# Side-chain swaps in a minibinder against a TIM barrel protein

The target is a xylose isomerase-like TIM barrel domain-containing protein from Alphaproteobacteria.

Target sequence: MISVSHMTALNAEPERMVDAAARGGFEGVGLRIFPPRHAPDQYPVTGDWPRIRSLRARAEDQGIRIFEAESFGIGADFKRDDFARALEAAAALNAGVIVSAGIDDDLGRLAENYGWLAEASASHGIRMAMEFMPYRGMKTLAAALSVHAKVNHPNARLLIDAVHLSRSGAGIADLVAMPDRSIIGHFHICDAPAAIPETEAEKMVESREARLYPGQGGLPLRDMLALLPKDCSVSLEAPHRDQQDWSVEDRIAAAGQVTLDFLRTTDLAAQ

Starting minibinder sequence: SEEEVEKKFYEYYDKIVKLLREGKPKEALKILDEAIKDPDLDEDYKRLFRKHKKVAEKMAKEQEEEENS

Modelled complex:
Amino acid sequence: MISVSHMTALNAEPERMVDAAARGGFEGVGLRIFPPRHAPDQYPVTGDWPRIRSLRARAEDQGIRIFEAESFGIGADFKRDDFARALEAAAALNAGVIVSAGIDDDLGRLAENYGWLAEASASHGIRMAMEFMPYRGMKTLAAALSVHAKVNHPNARLLIDAVHLSRSGAGIADLVAMPDRSIIGHFHICDAPAAIPETEAEKMVESREARLYPGQGGLPLRDMLALLPKDCSVSLEAPHRDQQDWSVEDRIAAAGQVTLDFLRTTDLAAQ
Amino acid sequence: SEEEVEKKFYEYYDKIVKLLREGKPKEALKILDEAIKDPDLDEDYKRLFRKHKKVAEKMAKEQEEEENS
């Protein structure tokens, strides 16, 4: 499954993002259906059942799947009822994976809440993918492995984002040395310059606004892809630094051309 | 304490990964054996290190095969 995440063109209304992803040649699309606290009104899809049905039909009519559901990030303010409602929306959209950033700084509490979410997601047939990032909560691969061990649930998989892996101080040798790479369940492919920004604030801005498409930067993406398990899904998450003024359609068309050509020449996802 | 157990996990993990990065899987295995036997680590971490030991054993075997080829 090769999809494009909503963050790649976050200013797109969900319907527009579905259409752009289909025309860009992606097999799937990620949609923000559960808005984060800093943007609580962004795309109120959860609870809007007519819109949910229309979005699913729109994707199916174009031969793509709304595969990735965003943003199931777990913070200190986690509420089971809110996540349960968002999971119902994700299931109705036919999602295959939820993206769940580990935002809570209390990693013991985070692991407890991931345990609940892993089981709730599994009851819908949806994979839970836990994401670490260098500037919030679960900040490193080591922290993600610690949390994964505590969660101890077959539906608790890791999300590896190529930029977050690099900016948290990990690389190919760290992936090779993982205790069990089969726990990786979703990969956010994106590129960036080889040089790592110095501060957490710079890393956050880079990840949200200034990524590159695969092959345009200096990250060892082909080596990362070669280390993924066969059942790992792949999504482009690349809000491009040079295309902020481009239309959604032009951005996703360029994203599709570059990314799908990169993946085709890597001979990775078929295996 | 839970915080103290977590600190021990990171201390072991960082040593193990550093040795594997340096191509020293046999030295990593000594640290892994110590971690698995450590009464201060909980079973969740020991289970992870048992999986980690299999990876280090494979790396050590591949290194010996290269030296003998």

All structures and binding effects described here are computed predictions, and none was measured in an experiment.

## Binder helix 3 beside target A149 and N152

The first mutant carries R47H, and its predicted binding is much weaker than that of the starting design. In the binder's helix 3, R47 hydrogen-bonds to the backbone of target A149 and rests against target N152. With histidine, the binder cannot be placed reliably on the target. Arginine holds its hydrogen-bond donors at the end of a long arm, and the shorter histidine probably cannot reach the same backbone oxygen.

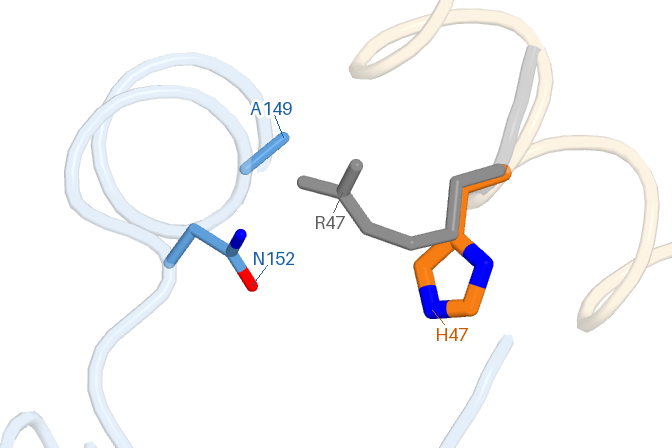
R47H laid onto the earlier design's pose, with the old side chain in gray, the new one in orange and target A149 and N152 in blue. Dashes in these pictures mark polar contacts in a single prediction; the text goes by what most predictions agree on, which may be fewer bonds.

R47K is also predicted to destabilize the complex greatly, and again the binding position is uncertain. Lysine keeps the positive charge and much of the length, so charge alone seems insufficient. The contacts with target A149 and N152 may depend on arginine's flat guanidinium group, which donates hydrogen bonds in several directions. The starting design remains the incumbent, the best design so far and the one on which each new swap is made.

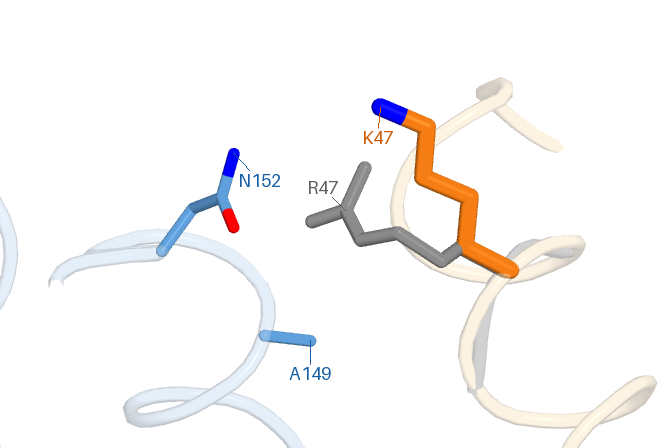
R47K superimposed on the earlier design's pose, beside target A149 and N152.

## Binder helix 1 against target A142 and S146

Y10L makes predicted binding much stronger. In the binder's helix 1, Y10 lies against target A142 and A143, whereas leucine touches only A142. New contacts appear elsewhere: binder E6 meets target L107, and binder Y13 reaches target P179. Alanines offer a shallow nonpolar surface, and a plausible reading is that leucine covers it with less bulk, letting the rest of the helix settle better. This mutant becomes the incumbent, and Y10L is carried forward.

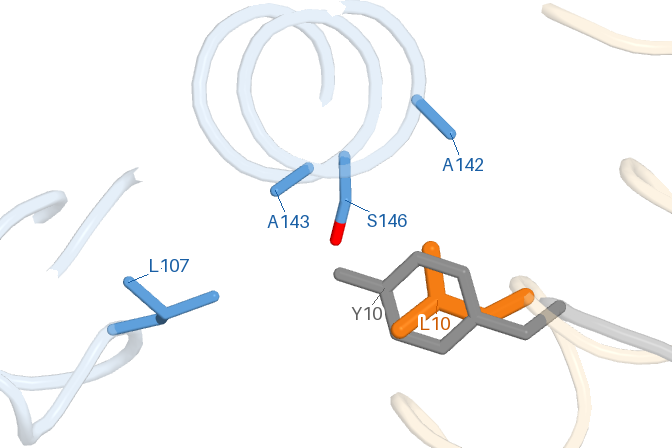
Y10L with target L107, A142, A143 and S146.

At the neighboring position, F9M is predicted to destabilize the complex substantially relative to the new incumbent. Binder F9 sits against target S146, but the methionine mutant has no trustworthy bound arrangement. Both side chains are hydrophobic, which suggests that the broad, rigid ring supplies a fit that a flexible chain cannot.

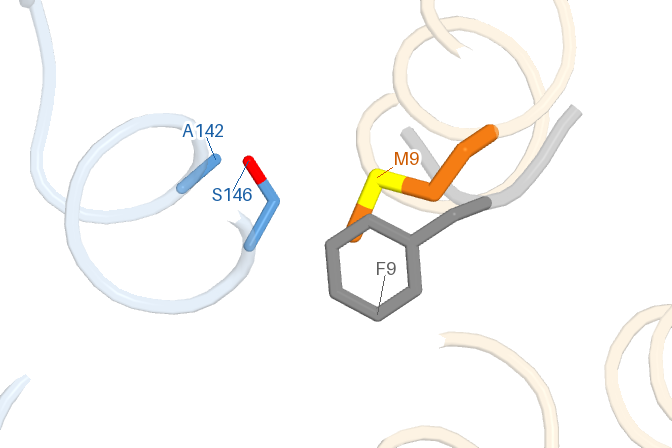
F9M with target A142 and S146.

## Around target P179 and K150

With H52I, predicted binding is far weaker. H52, in binder helix 3, forms a hydrogen bond to the backbone of target A177 and leans on P179 in the adjoining target loop. The mutant's placement is too uncertain to assign new contacts. Isoleucine has no side-chain donor and no flat face to lay against proline, so it probably fails at both of histidine's jobs.

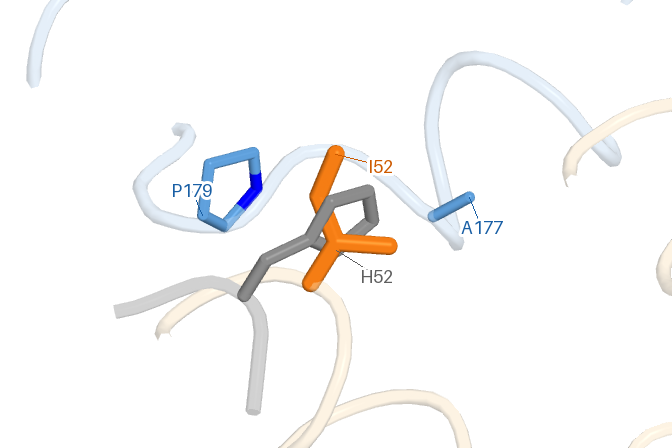
H52I with target A177 and P179.

One helical turn away, L48V also gives much weaker predicted binding. Binder L48 bridges a nonpolar patch formed by target L145, A149 and P179, and with valine no convincing complex emerges. Valine is a carbon shorter and branches next to the backbone, so it may leave a gap over this patch while also being less favorable in a helix.

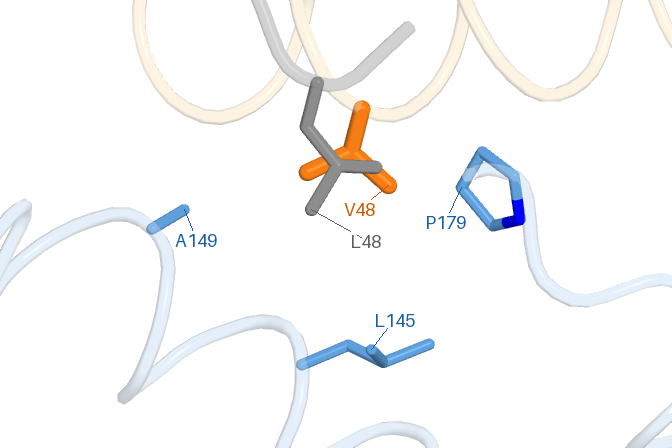
L48V with target L145, A149 and P179.

D42Y is predicted to destabilize the complex markedly. From a binder loop, D42 forms a salt bridge with target K150, while tyrosine finds no lasting partner on the target. Its neighbors suffer too: binder D44 loses its own bridge to K150, and binder Y45 loses its hydrogen bond to target S146. Binder E2 picks up a bridge to K150, evidently without making up the loss. The loop aspartate seems to help organize a whole cluster of polar contacts.

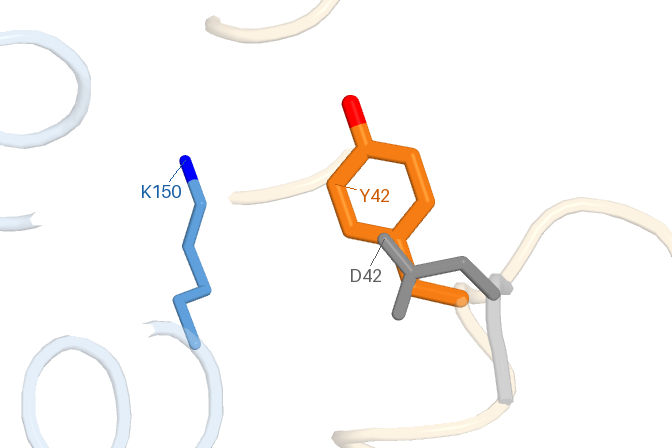
D42Y with target K150.

Back in helix 1, F9L leaves predicted binding far weaker than the incumbent's. The ring that covered target S146 is gone, and the binder's position is again unresolved. Since both leucine and methionine fall short, binder position 9 appears to need phenylalanine's size or flatness. The comparison with Y10L is useful: trading a ring for leucine can have opposite effects at adjacent positions.

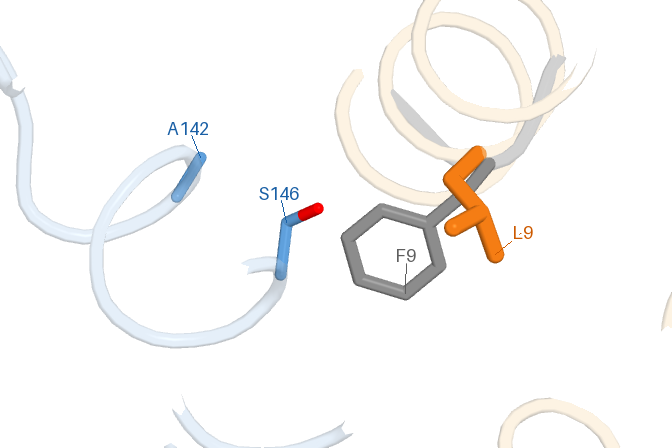
F9L laid onto the earlier design's pose, with target A142 and S146.

Predicted binding is much weaker for D44L as well. D44, early in binder helix 3, touches target A149 and K150 and pairs with the lysine's charge. Leucine keeps only the A149 contact. Binder D42 also loses its bridge to target K150, and binder Y13 and Y45 lose touch with target P179 and A149, respectively. A new salt bridge from binder E6 to target K150 and a contact between binder V55 and target A177 do not compensate. Replacing either aspartate breaks the other's bridge, which suggests that the two hold the lysine together.

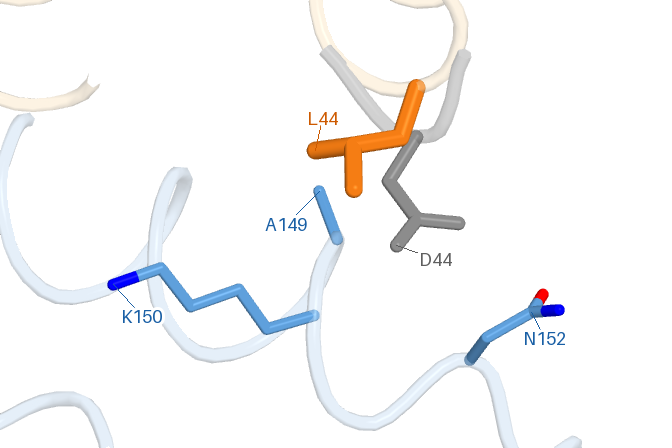
D44L with target A149, K150 and N152.

## The target stretch from A173 to D180

K51A is predicted to destabilize the complex severely. In the incumbent, K51 extends from binder helix 3 to make a salt bridge with target D180. Alanine has neither the reach nor the charge, and the mutant cannot be positioned with confidence. Because alanine suits helices well, the lost charge pair is a likelier cause than a disturbed helix.

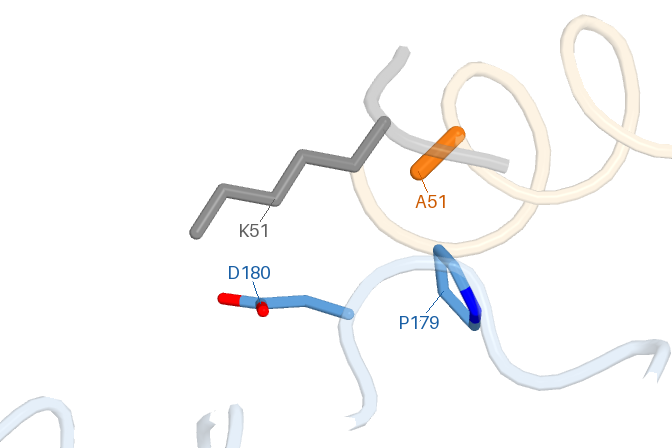
K51A with target P179 and D180.

A turn further along, V55N makes predicted binding much weaker. Binder V55 makes a nonpolar contact with target P179, whereas the asparagine mutant yields no dependable picture of the interface. An amide gives up hydrogen bonds to water when it is buried, and a proline ring offers none in return, which may account for the penalty.

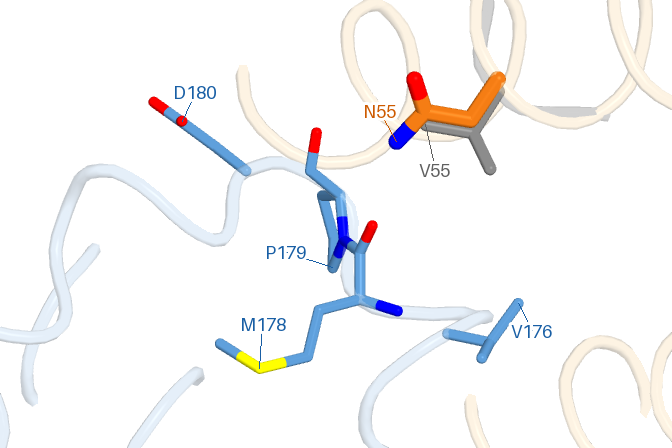
V55N superimposed on the earlier design's pose, with target V176, M178, P179 and D180.

R21K is predicted to stabilize the complex. In binder helix 1, R21 touches target A173 and forms a salt bridge with target D174. Lysine preserves both interactions and also lies against D174, so its slimmer tip may fit this helical surface more closely. The same exchange fares badly at binder position 47, where arginine bonds to a backbone oxygen. Here the main job seems to be pairing with an acid, which lysine does well. The incumbent now carries Y10L+R21K.

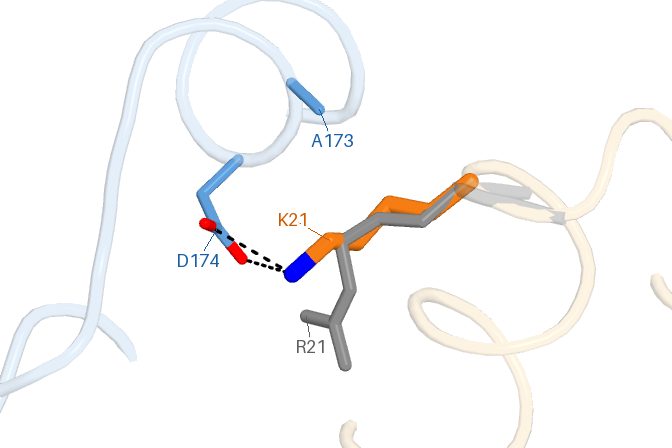
R21K with target A173 and D174.

V55L leaves predicted binding essentially unchanged. Leucine contacts target A177 in place of valine's partner, target P179, apparently trading one small nonpolar contact for another. Read alongside V55N, this suggests that binder position 55 needs hydrophobic character but allows some freedom in shape. With no clear gain, the incumbent keeps valine.

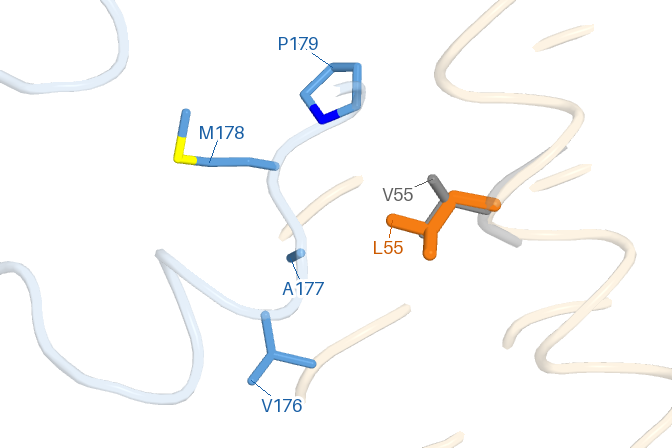
V55L with target V176, A177, M178 and P179.

## Polar binder side chains across the interface

Y45F gives much weaker predicted binding. Y45, in binder helix 3, lies across target S146, A149 and K150 and hydrogen-bonds to S146. Phenylalanine keeps the same packing partners but lacks the hydroxyl, so the hydrogen bond disappears. As no other contact changes, this is an unusually clean comparison, and it points to that bond as an important part of tyrosine's contribution.

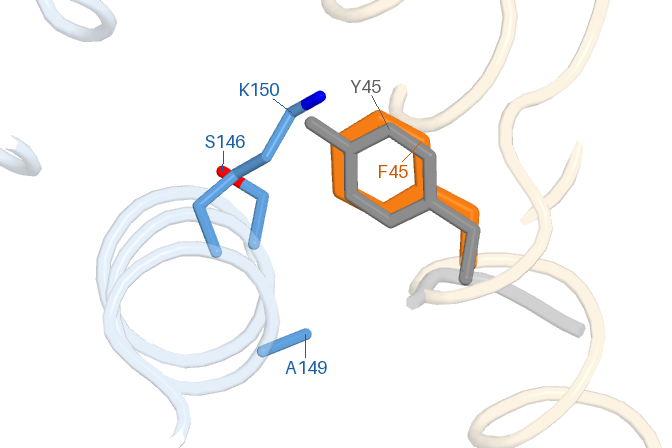
Y45F with target S146, A149 and K150.

In helix 1, E6I is predicted to destabilize the complex strongly. Binder E6 rests against target L107, a neighbor that might seem to invite a hydrophobic residue, yet the isoleucine mutant has no well-defined binding mode. The contacts do not explain this result. Glutamate may be able to touch leucine with its stem while leaving its charge in water, an arrangement that a short, branched side chain cannot copy.

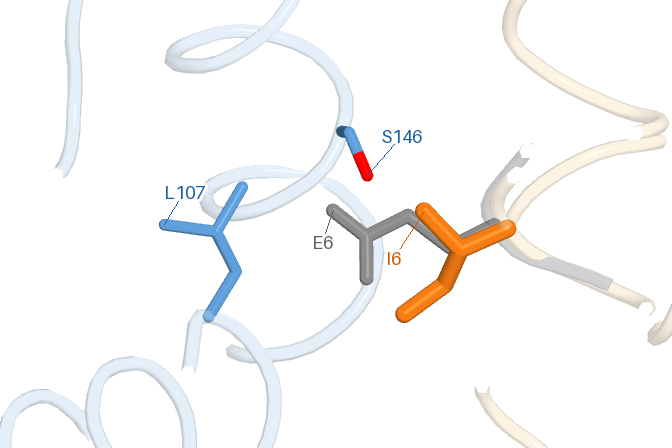
E6I laid onto the earlier design's pose, with target L107 and S146.

For K51N, predicted binding is far weaker than for the incumbent. Asparagine is polar, but it is too neutral a substitute to reproduce the salt bridge from binder K51 to target D180, and the mutant's placement is doubtful. Together with K51A, this implies that the position needs a long, positively charged side chain.

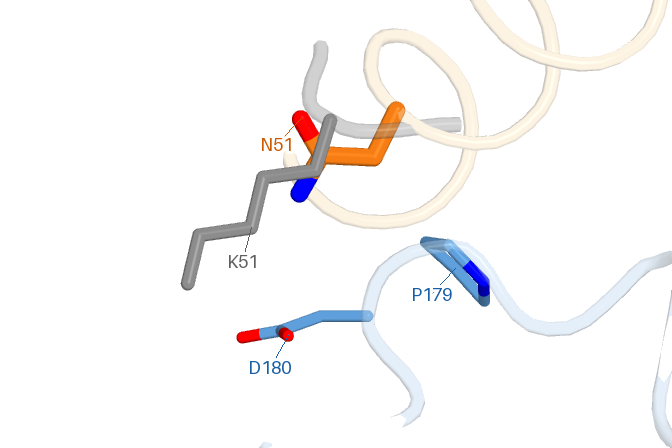
K51N with target P179 and D180.

R47Q is predicted to destabilize the complex considerably. In the incumbent, binder R47 hydrogen-bonds both to the backbone of target A149 and to target N152. Glutamine holds no persistent contact with the target, and nearby binder D44 loses its packing against target A149 and K150. Histidine, lysine and glutamine can all donate hydrogen bonds, yet none replaces arginine. Its combination of reach, charge and multiple donors probably anchors this end of helix 3.

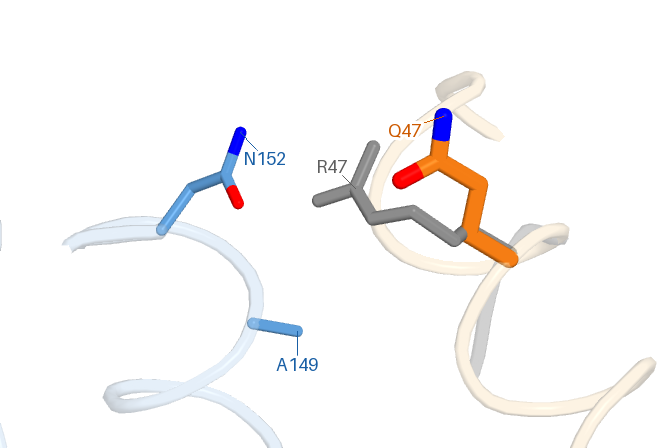
R47Q with target A149 and N152.

## The whole interface

The best design overall is Y10L+R21K, whose predicted binding is much stronger than that of the starting design and whose interface is modelled with confidence.

Final minibinder sequence: SEEEVEKKFLEYYDKIVKLLKEGKPKEALKILDEAIKDPDLDEDYKRLFRKHKKVAEKMAKEQEEEENS

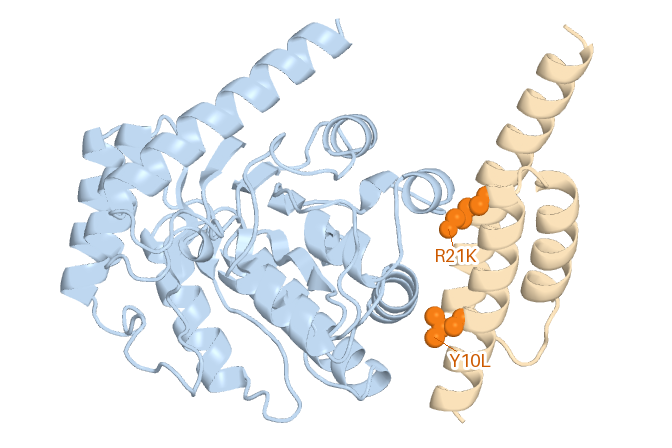
The whole final complex, with the target in pale blue, the binder in pale orange and the side chains changed by Y10L+R21K as orange spheres.

The predictions favor a binder that covers the target's small nonpolar residues with closely fitted side chains. On binder helix 1, that means leucine in preference to tyrosine at position 10, against target A142, next to a phenylalanine at position 9, over target S146. On helix 3, position 48 needs leucine's reach toward target L145 and P179, while position 55 accepts valine or leucine. Binder Y13, V17, L20 and M59 add further packing, although no mutant tests their preferences.

The favored polar contacts are just as specific. Binder D42 and D44 supply negative charges for target K150, and binder K21 and K51 supply positive ones for target D174 and D180, respectively. Hydrogen bonds run from the hydroxyl of binder Y45 to target S146, from binder R47 to target N152 and the A149 backbone, and from binder H52 to the backbone of target A177.

The same predictions argue against removing these charges or hydrogen-bonding groups, replacing the ring at binder position 9 with a flexible chain, shortening L48, making position 55 polar, or exchanging E6 for isoleucine. Added hydrophobicity does not make up for a well-placed polar group on this surface, and even a conservative swap should be judged by the particular contact it has to preserve.